# Nanobody variants against a Hahella hydrolase

The target is a predicted metal-dependent hydrolase from Hahella, possibly a single domain of it.

Target sequence: MTNNASAINLRTHPALDLQYQLLRSSRRKSVVIEVHRDQSVKVRAPLRVSQRDIHRLLGEKIHWIRMQQHKQALLPQPQQAPGYTADSRHYFMGAEFSLTYQSGLRTLALTEDGRICLPGRYQENPAQAEKYLNTWYRNQAQVLLEERLALWNERIAAWNVVQPTLRLRVMRRYWGSCNRKGMITLNVNLVKIPLPLMDYVVTHELCHLREMNHSPRFYALQEQLLPEWRSLRKEIRLWEQRVLP

Starting nanobody, numbered sequentially along the chain: QVQLQESGGGLVQAGGSLRLSCAASGRTSNILMMGWFRQAPGKEREFVATIRRYSGKAYYTDSVKGRFTISRDNAKNTVYLQMNSLKPDDTAVYYCAAALWIPPEYYLPEFYNYWGQGTQVTVSS

The predicted pose of the binder on its target:
């Protein structure tokens, strides 16, 4: 599958040295100009706004657009997803490990010197190495997060709430969620971050068994379980850059 | 780095009891399992017991079930092995071991990351 949509929608302003992508939608009421991390410019517009009006607006905003492009150019590049070649770096429980391959090894092992050793048969097959390592992460997450959930669920016994059930998913934007029936979904990637941050997410989702909204009552419950929750929330945001796709 | 220090070994008559201790020091926050292996002269190192640090779930080799109890004190980063009804066949050097992960086969020594120096247990007939 090729993504030709951006090339089809690519436009050039006739009087400015500016390329942009135009996306029209019947749901939009106004024109929005976005400057993205790669410095590309996207214009989202209503169906009935003319090309001429779009170009006039781009001209009015060109100084702002260039300033935003310059700001994006100064930011550090986003972290790349880790590779699966030897010496690639991967996190577990807040510690960083280098990936290695060992001939004759039957199953994955961690070493005391900070390595994740994979069976040598995967060294020349990065797709299989990725799948093998991700299965290992999922298995570790299943055991660890079940134990953390059970521990904290005991601490809320007096709340008289529905008994939680656990589901694991790999998620891009969330560490966890809780539905009205008490299904708690936790991100497999939690196993990559320090234990106190896992507990922050687990307790956050357990509080939803009693308070679905992030009200003052919700935060009072979370503070009861984890008095330091504000600092943990700040810290977990730093880990998002390291371990979420 | 993690250091493991065993204590509590010694000489005891058959039918007696001993309690082994293993204290962990250093970067202990990532230890997820701690356990005991033993090695008698001329034999391979064999699994005795292990415990999950946070849940307290414990596992034993068949020959010690009902006689040995593993426990932990997470505040002291210490595990204990209470050995009752000791037999001469229990004579061995007992090693404490720690794992930074939850291995698929908790009874295999190659899955443990850190080891103590060992403490001798001798059971006289």
């Amino acid at each position: 599958m090729t993504n030709n949509a951006s090339a089809i929608n690519l436009r050039t302003h006739p009087a400015l040295d500016l390329q942009y992508q135009l996306l029209r939608s019947s749901r939009r009421k106004s024109v929005v100009i976005e400057v993205h991390r790669d410095q590309s410019v996207k214009v989202r517009a209503p169906l009935r706004v003319s090309q001429r009006d779009i170009h006039r607006l781009l001209g009015e905003k060109i100084h702002w657009i260039r300033m935003q492009q310059h700001k994006q150019a100064l930011l550090p590049q986003p972290q790349q997803a880790p590779g699966y070649t030897a010496d690639s770096r991967h996190y577990f429980m807040g510690a960083e490990f280098s990936l290695t391959y060992q001939s004759g090894l039957r199953t994955l092992a961690l070493t005391e010197d900070g390595r994740i050793c994979l069976p040598g048969r995967y060294q020349e097959n990065p797709a299989q190495a990725e799948k093998y390592l991700n299965t290992w992460y999922r298995n570790q997450a299943q055991v660890l997060l079940e134990e953390r959930l059970a521990l904290w669920n005991e601490r809320i016994a007096a709340w008289n709430v529905v008994q939680p059930t656990l589901r694991l998913r790999v998620m891009r934007r969330y560490w966890g969620s809780c539905n009205r029936k008490g299904m708690i979904t936790l991100n497999v990637n939690l196993v990559k971050i320090p234990l106190p941050l896992m507990d922050y997410v687990v307790t956050h989702e357990l509080c939803h068994l009693r308070e679905m909204n992030h009200s003052p009552r919700f935060y009072a419950l979370q503070e009861q379980l984890l008095p330091e929750w504000r600092s943990l929330r700040k810290e977990i945001r730093l880990w998002e850059q390291r371990v979420l796709p | 780095q993690v250091q493991l220090q065993e204590s509590g070994g010694g000489l005891v008559q058959a039918g007696g009891s001993l309690r082994l201790s293993c204290a962990a020091s250093g970067r202990t926050s990532n230890i997820l399992m701690m356990g005991w292996f033993r090695q008698a002269p001329g034999k391979e190192r064999e699994f005795v017991a292990t415990i999950r640090r946070y849940s307290g779930k414990a596992y034993y080799t068949d020959s010690v079930k009902g006689r040995f109890t593993i426990s932990r004190d997470n505040a002291k980063n210490t595990v204990y092995l209470q050995m009752n009804s000791l037999k001469p066949d229990d004579t061995a050097v007992y090693y404490c071991a720690a794992a930074l992960w939850i291995p698929p086969e908790y009874y295999l020594p190659e899955f443990y990351n850190y080891w103590g120096q060992g403490t001798q247990v001798t059971v006289s007939s």

All structures and binding outcomes here are computed, and none has been measured.

## Y54->K

Is the Y54->K variant a gain, a loss or neutral for binding?

Prediction: A large loss. Y54, in the binder's CDR2, rests against L195 on a target helix. With lysine there, the binder has no reliable modelled position, so new contacts cannot be read. A flexible, charged chain is probably a poor substitute for a ring on this hydrophobic spot. The starting design remains the parent, the design on which the next change is made.

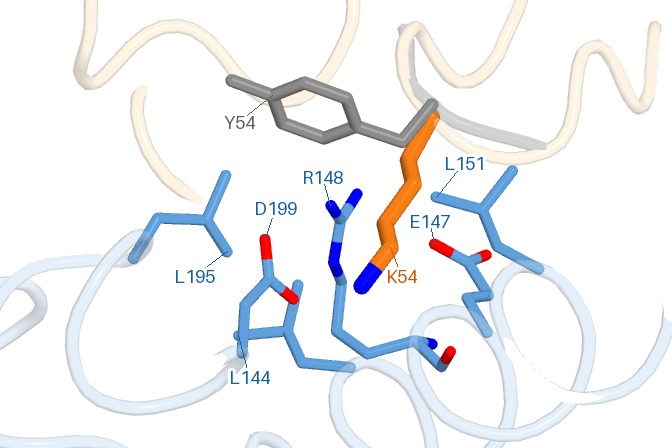
Y54->K laid onto the parent's pose near target L144, E147, L151 and L195, with the old side chain gray, the new one orange and target residues blue. Each close-up shows one of several predicted models, with close polar atoms joined by dashes; the text goes by what most predictions agree on, which may be fewer bonds.

## N113->M

Does N113->M make the binder stick better to the target?

Prediction: Yes, it improves binding. In CDR3, N113 forms a hydrogen bond to the backbone of target L110. Methionine gives up that bond and lies along target L110, T111 and E112, where a strand runs into a loop. Broader packing by a long, nonpolar side chain seems to be worth more than the single polar link. This variant becomes the parent.

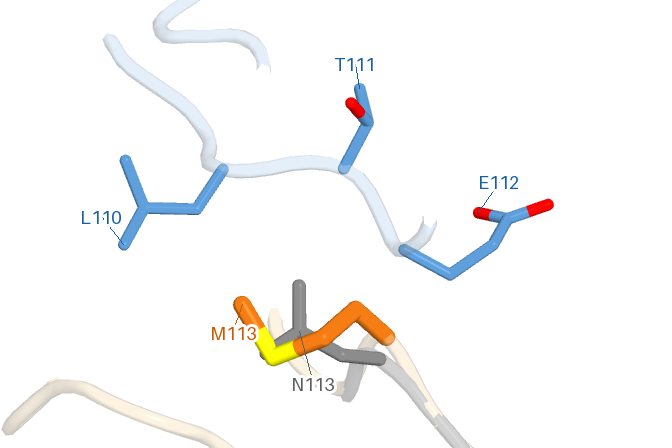
N113->M beside target L110, T111 and E112.

## W101->A

Is W101->A harmful or helpful?

Prediction: Harmful, apparently. The binder's W101, in CDR3, spans the target's strands and a helix, touching F92, L108, A109, L110, W136 and Q140. Alanine reaches only F92 and W136. Binder F111 also leaves target A109, and binder Y114 loses a hydrogen bond to the backbone of target E112. A methyl group probably leaves too much of this largely hydrophobic site empty, and W101 stays.

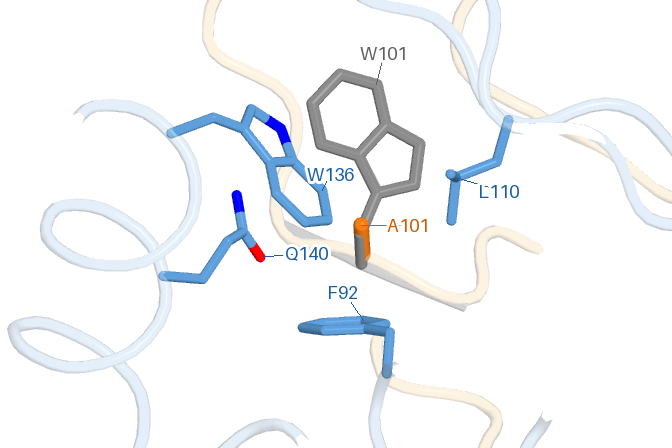
W101->A, with the old binder laid onto the new pose, near target F92, L110, W136 and Q140.

## S55->R

Where does the S55->R variant stand relative to the parent?

Prediction: About level. S55, in CDR2, touches and hydrogen bonds to target E147. Arginine keeps that contact, with a backbone hydrogen bond, and extends along the helix to meet L151 and form a salt bridge with E154. Binder Y54 also picks up E147. The added contacts bring no clear benefit, perhaps because fixing a long, charged chain in place has its own cost. Serine is retained.

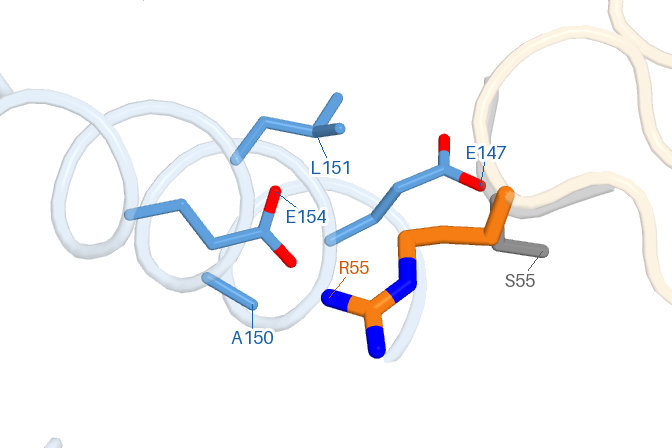
S55->R beside target E147, A150, L151 and E154.

## I102->N

Should I102->N be labelled a gain, a loss or neutral?

Prediction: Neutral. The binder's I102, in CDR3, makes a backbone hydrogen bond to target Q140 and sits against V143. Asparagine preserves both, while binder Y54 adds contacts with target L144 and E147. A backbone bond needs no particular side chain, which may be why a polar residue of similar size is tolerated. The parent is unchanged.

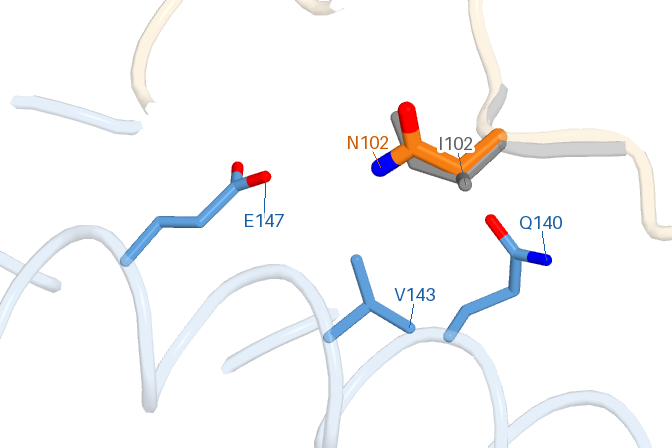
I102->N next to target Q140, V143 and E147.

## W101->F

Would the binder hold the target more tightly with W101->F?

Prediction: No, binding gets worse. Phenylalanine keeps tryptophan's contacts with target F92, A109, L110, W136 and Q140, but misses L108. As with alanine, binder F111 loses target A109 and binder Y114 loses its bond to target E112. An aromatic ring alone seems insufficient when it is smaller and has no polar group. The change is dropped.

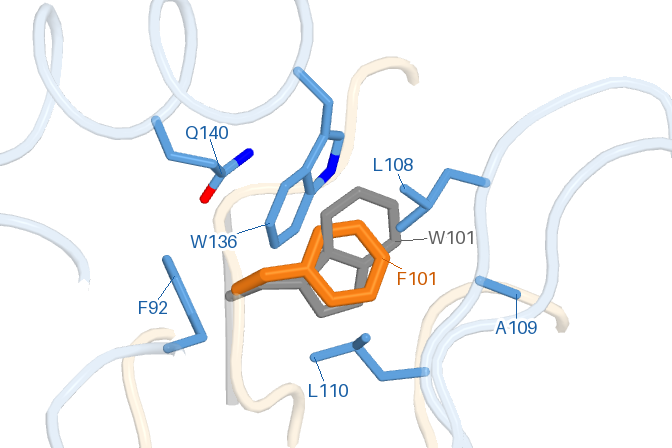
W101->F among target F92, L108, A109, L110, W136 and Q140.

## L32->A

Does L32->A help or harm?

Prediction: It harms binding greatly. L32, in the binder's CDR1, nestles against target F92, M93 and L144, whereas alanine only grazes L144. Binder N30 gains a contact with target M93, and binder Y114 loses its bond to target E112. Leucine's bulk probably covers a hydrophobic patch that alanine is too short to reach, so L32 is kept.

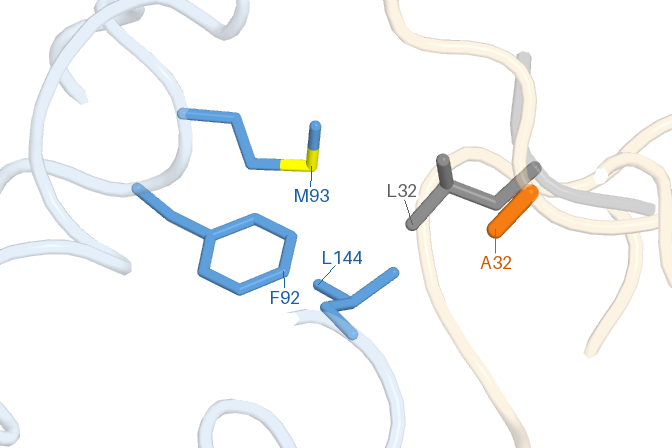
L32->A facing target F92, M93 and L144.

## F111->L

How does the F111->L variant compare with the parent in binding?

Prediction: It comes out ahead. Both phenylalanine and leucine at this CDR3 position touch A109 on a target strand, and the variant loses the bond from binder Y114 to target E112. These contacts do not explain the gain, though leucine may simply fit the strand more comfortably. The parent now carries N113->M/F111->L.

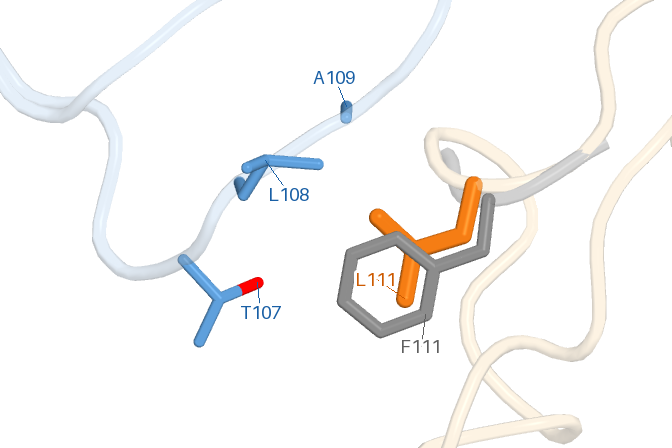
F111->L beside target T107, L108 and A109.

## M113->N

Is the reversion M113->N a gain, a loss or neutral?

Prediction: A large loss. Asparagine restores the hydrogen bond to the backbone of target L110 but gives up methionine's packing along L110, T111 and E112. Elsewhere, binder L32 gains target F92, and binder N30 loses a bond to the backbone of target M93. Comparisons in both directions now suggest that this position benefits more from packing than from that hydrogen bond. M113 stays.

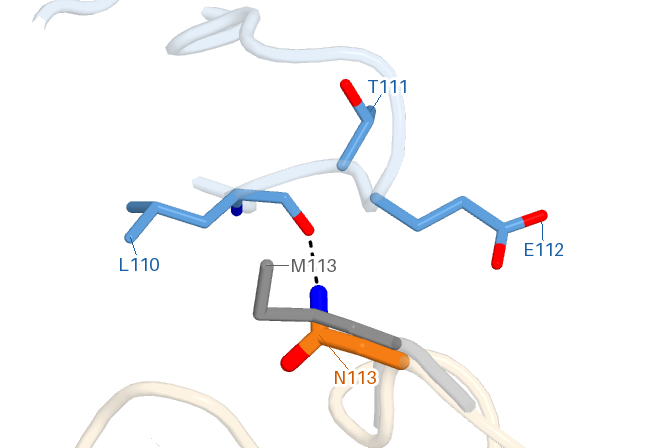
M113->N beside target L110, T111 and E112.

## E110->V

Does E110->V improve the binder's grip on the target?

Prediction: No, it weakens binding. The binder's E110, in CDR3, has no lasting contact with the target, and valine merely brushes target A109. The contacts leave the loss unexplained, although a branched, nonpolar residue might alter the loop's shape. Glutamate is retained.

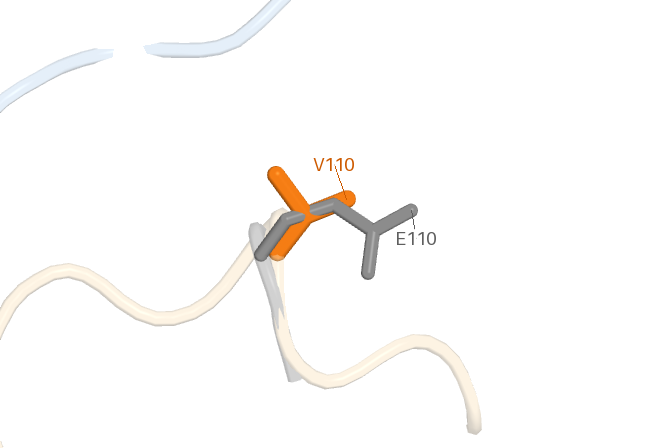
E110->V, with no target residue close enough to be drawn.

## W101->Y

Is W101->Y helpful or harmful?

Prediction: Neither, apparently. Like phenylalanine, tyrosine keeps all of tryptophan's target partners except L108, but it also forms a hydrogen bond to the backbone of target L110. Binder E105 and L111 gain contacts with target T107, while binder M113 loses target E112. The new bond may make up for the smaller ring, though phenylalanine was tested on an earlier parent. With no clear advantage for tyrosine, W101 remains.

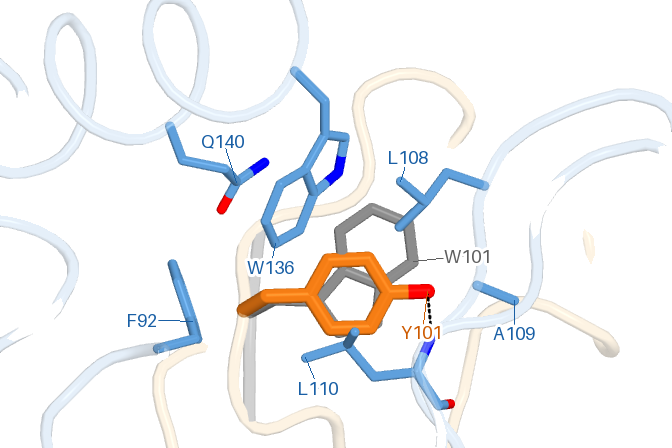
W101->Y among target F92, L108, A109, L110, W136 and Q140.

## I102->Y

Where does I102->Y place the binder relative to the parent?

Prediction: Ahead. In this parent, I102 touches target V143 and L144 and makes its backbone bond to Q140. Tyrosine keeps all of this, adds packing against Q140 and E147, and hydrogen bonds to E147. Binder Y54 gains target L144 and E147, binder N30 gains target M93, and binder L32 loses target L144.

Y54 made the same gains in the neutral asparagine variant, so the likelier cause is tyrosine itself, which covers two turns of the helix and ends in a polar group. The change joins the parent.

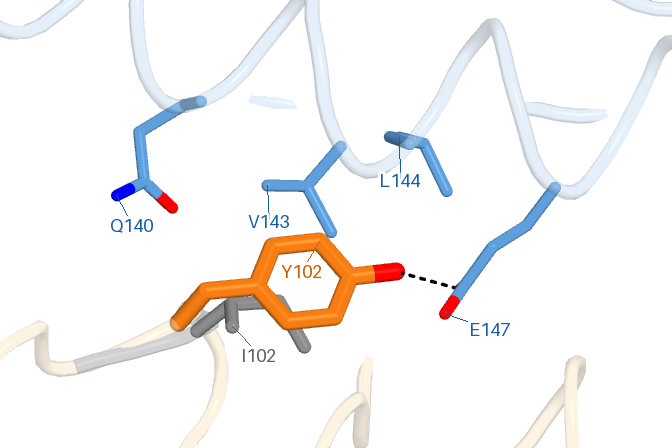
I102->Y along target Q140, V143, L144 and E147.

## L111->I

Does L111->I count as a gain, a loss or neutral?

Prediction: A large loss. The binder's L111 rests on target A109, but isoleucine only skims T107 and L108. Binder W101 also loses target A109, Y102 loses its packing on target Q140, and Y54 loses target L151. A new salt bridge from binder E110 to target R106 does not compensate. Isoleucine branches closer to the backbone than leucine or phenylalanine, which may shift CDR3 and disturb the wider interface. Leucine stays.

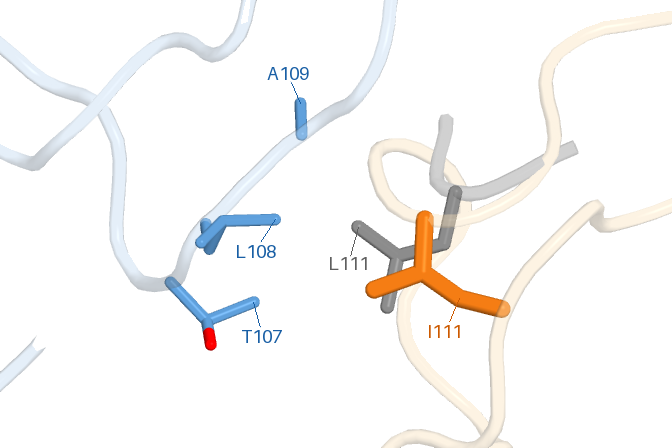
L111->I beside target T107, L108 and A109.

## S55->Y

Does the binder stick better with S55->Y?

Prediction: No, it binds less well. Tyrosine still touches target E147 but lacks serine's hydrogen bond to it. Binder Y54 loses target L144 and E147, and binder N30 loses its packing on target M93. Size alone is an unlikely cause, since arginine was tolerated in an earlier parent. The missing bond or the stiff ring may be responsible. S55 is kept.

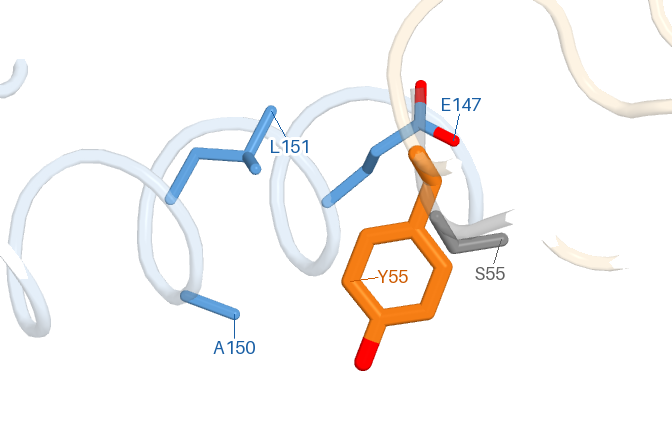
S55->Y beside target E147, A150 and L151.

## The resulting design and what the target favors

The best design carries N113->M/F111->L/I102->Y. It has a confidently modelled interface and is predicted to bind far better than the starting nanobody.

Final sequence: QVQLQESGGGLVQAGGSLRLSCAASGRTSNILMMGWFRQAPGKEREFVATIRRYSGKAYYTDSVKGRFTISRDNAKNTVYLQMNSLKPDDTAVYYCAAALWYPPEYYLPELYMYWGQGTQVTVSS

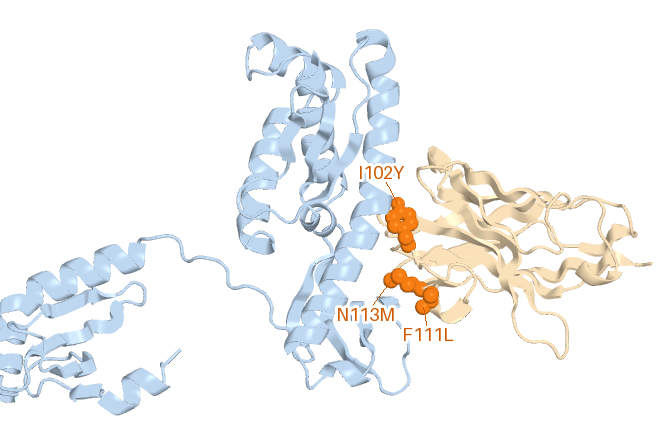
The final complex, with the target pale blue, the binder pale orange and the side chains that differ from the start as orange spheres.

Around the target's strands, the predictions favor hydrophobic side chains of the right shape. Binder position 101 suits tryptophan, or about equally tyrosine, between target F92, L110 and W136. Leucine suits binder position 32 near target M93 and position 111 on target A109, while methionine suits position 113 along target L110 and T111.

On the helical face, they favor tyrosines at binder positions 54 and 102, with hydrogen bonds from binder S55 and Y102 to target E147. Binder R52 also forms a salt bridge to E147, though it was never varied.

The predictions argue most strongly against lysine at binder position 54, alanine at 32, isoleucine at 111 and asparagine at 113. They also disfavor alanine or phenylalanine at 101, valine at 110 and tyrosine at 55.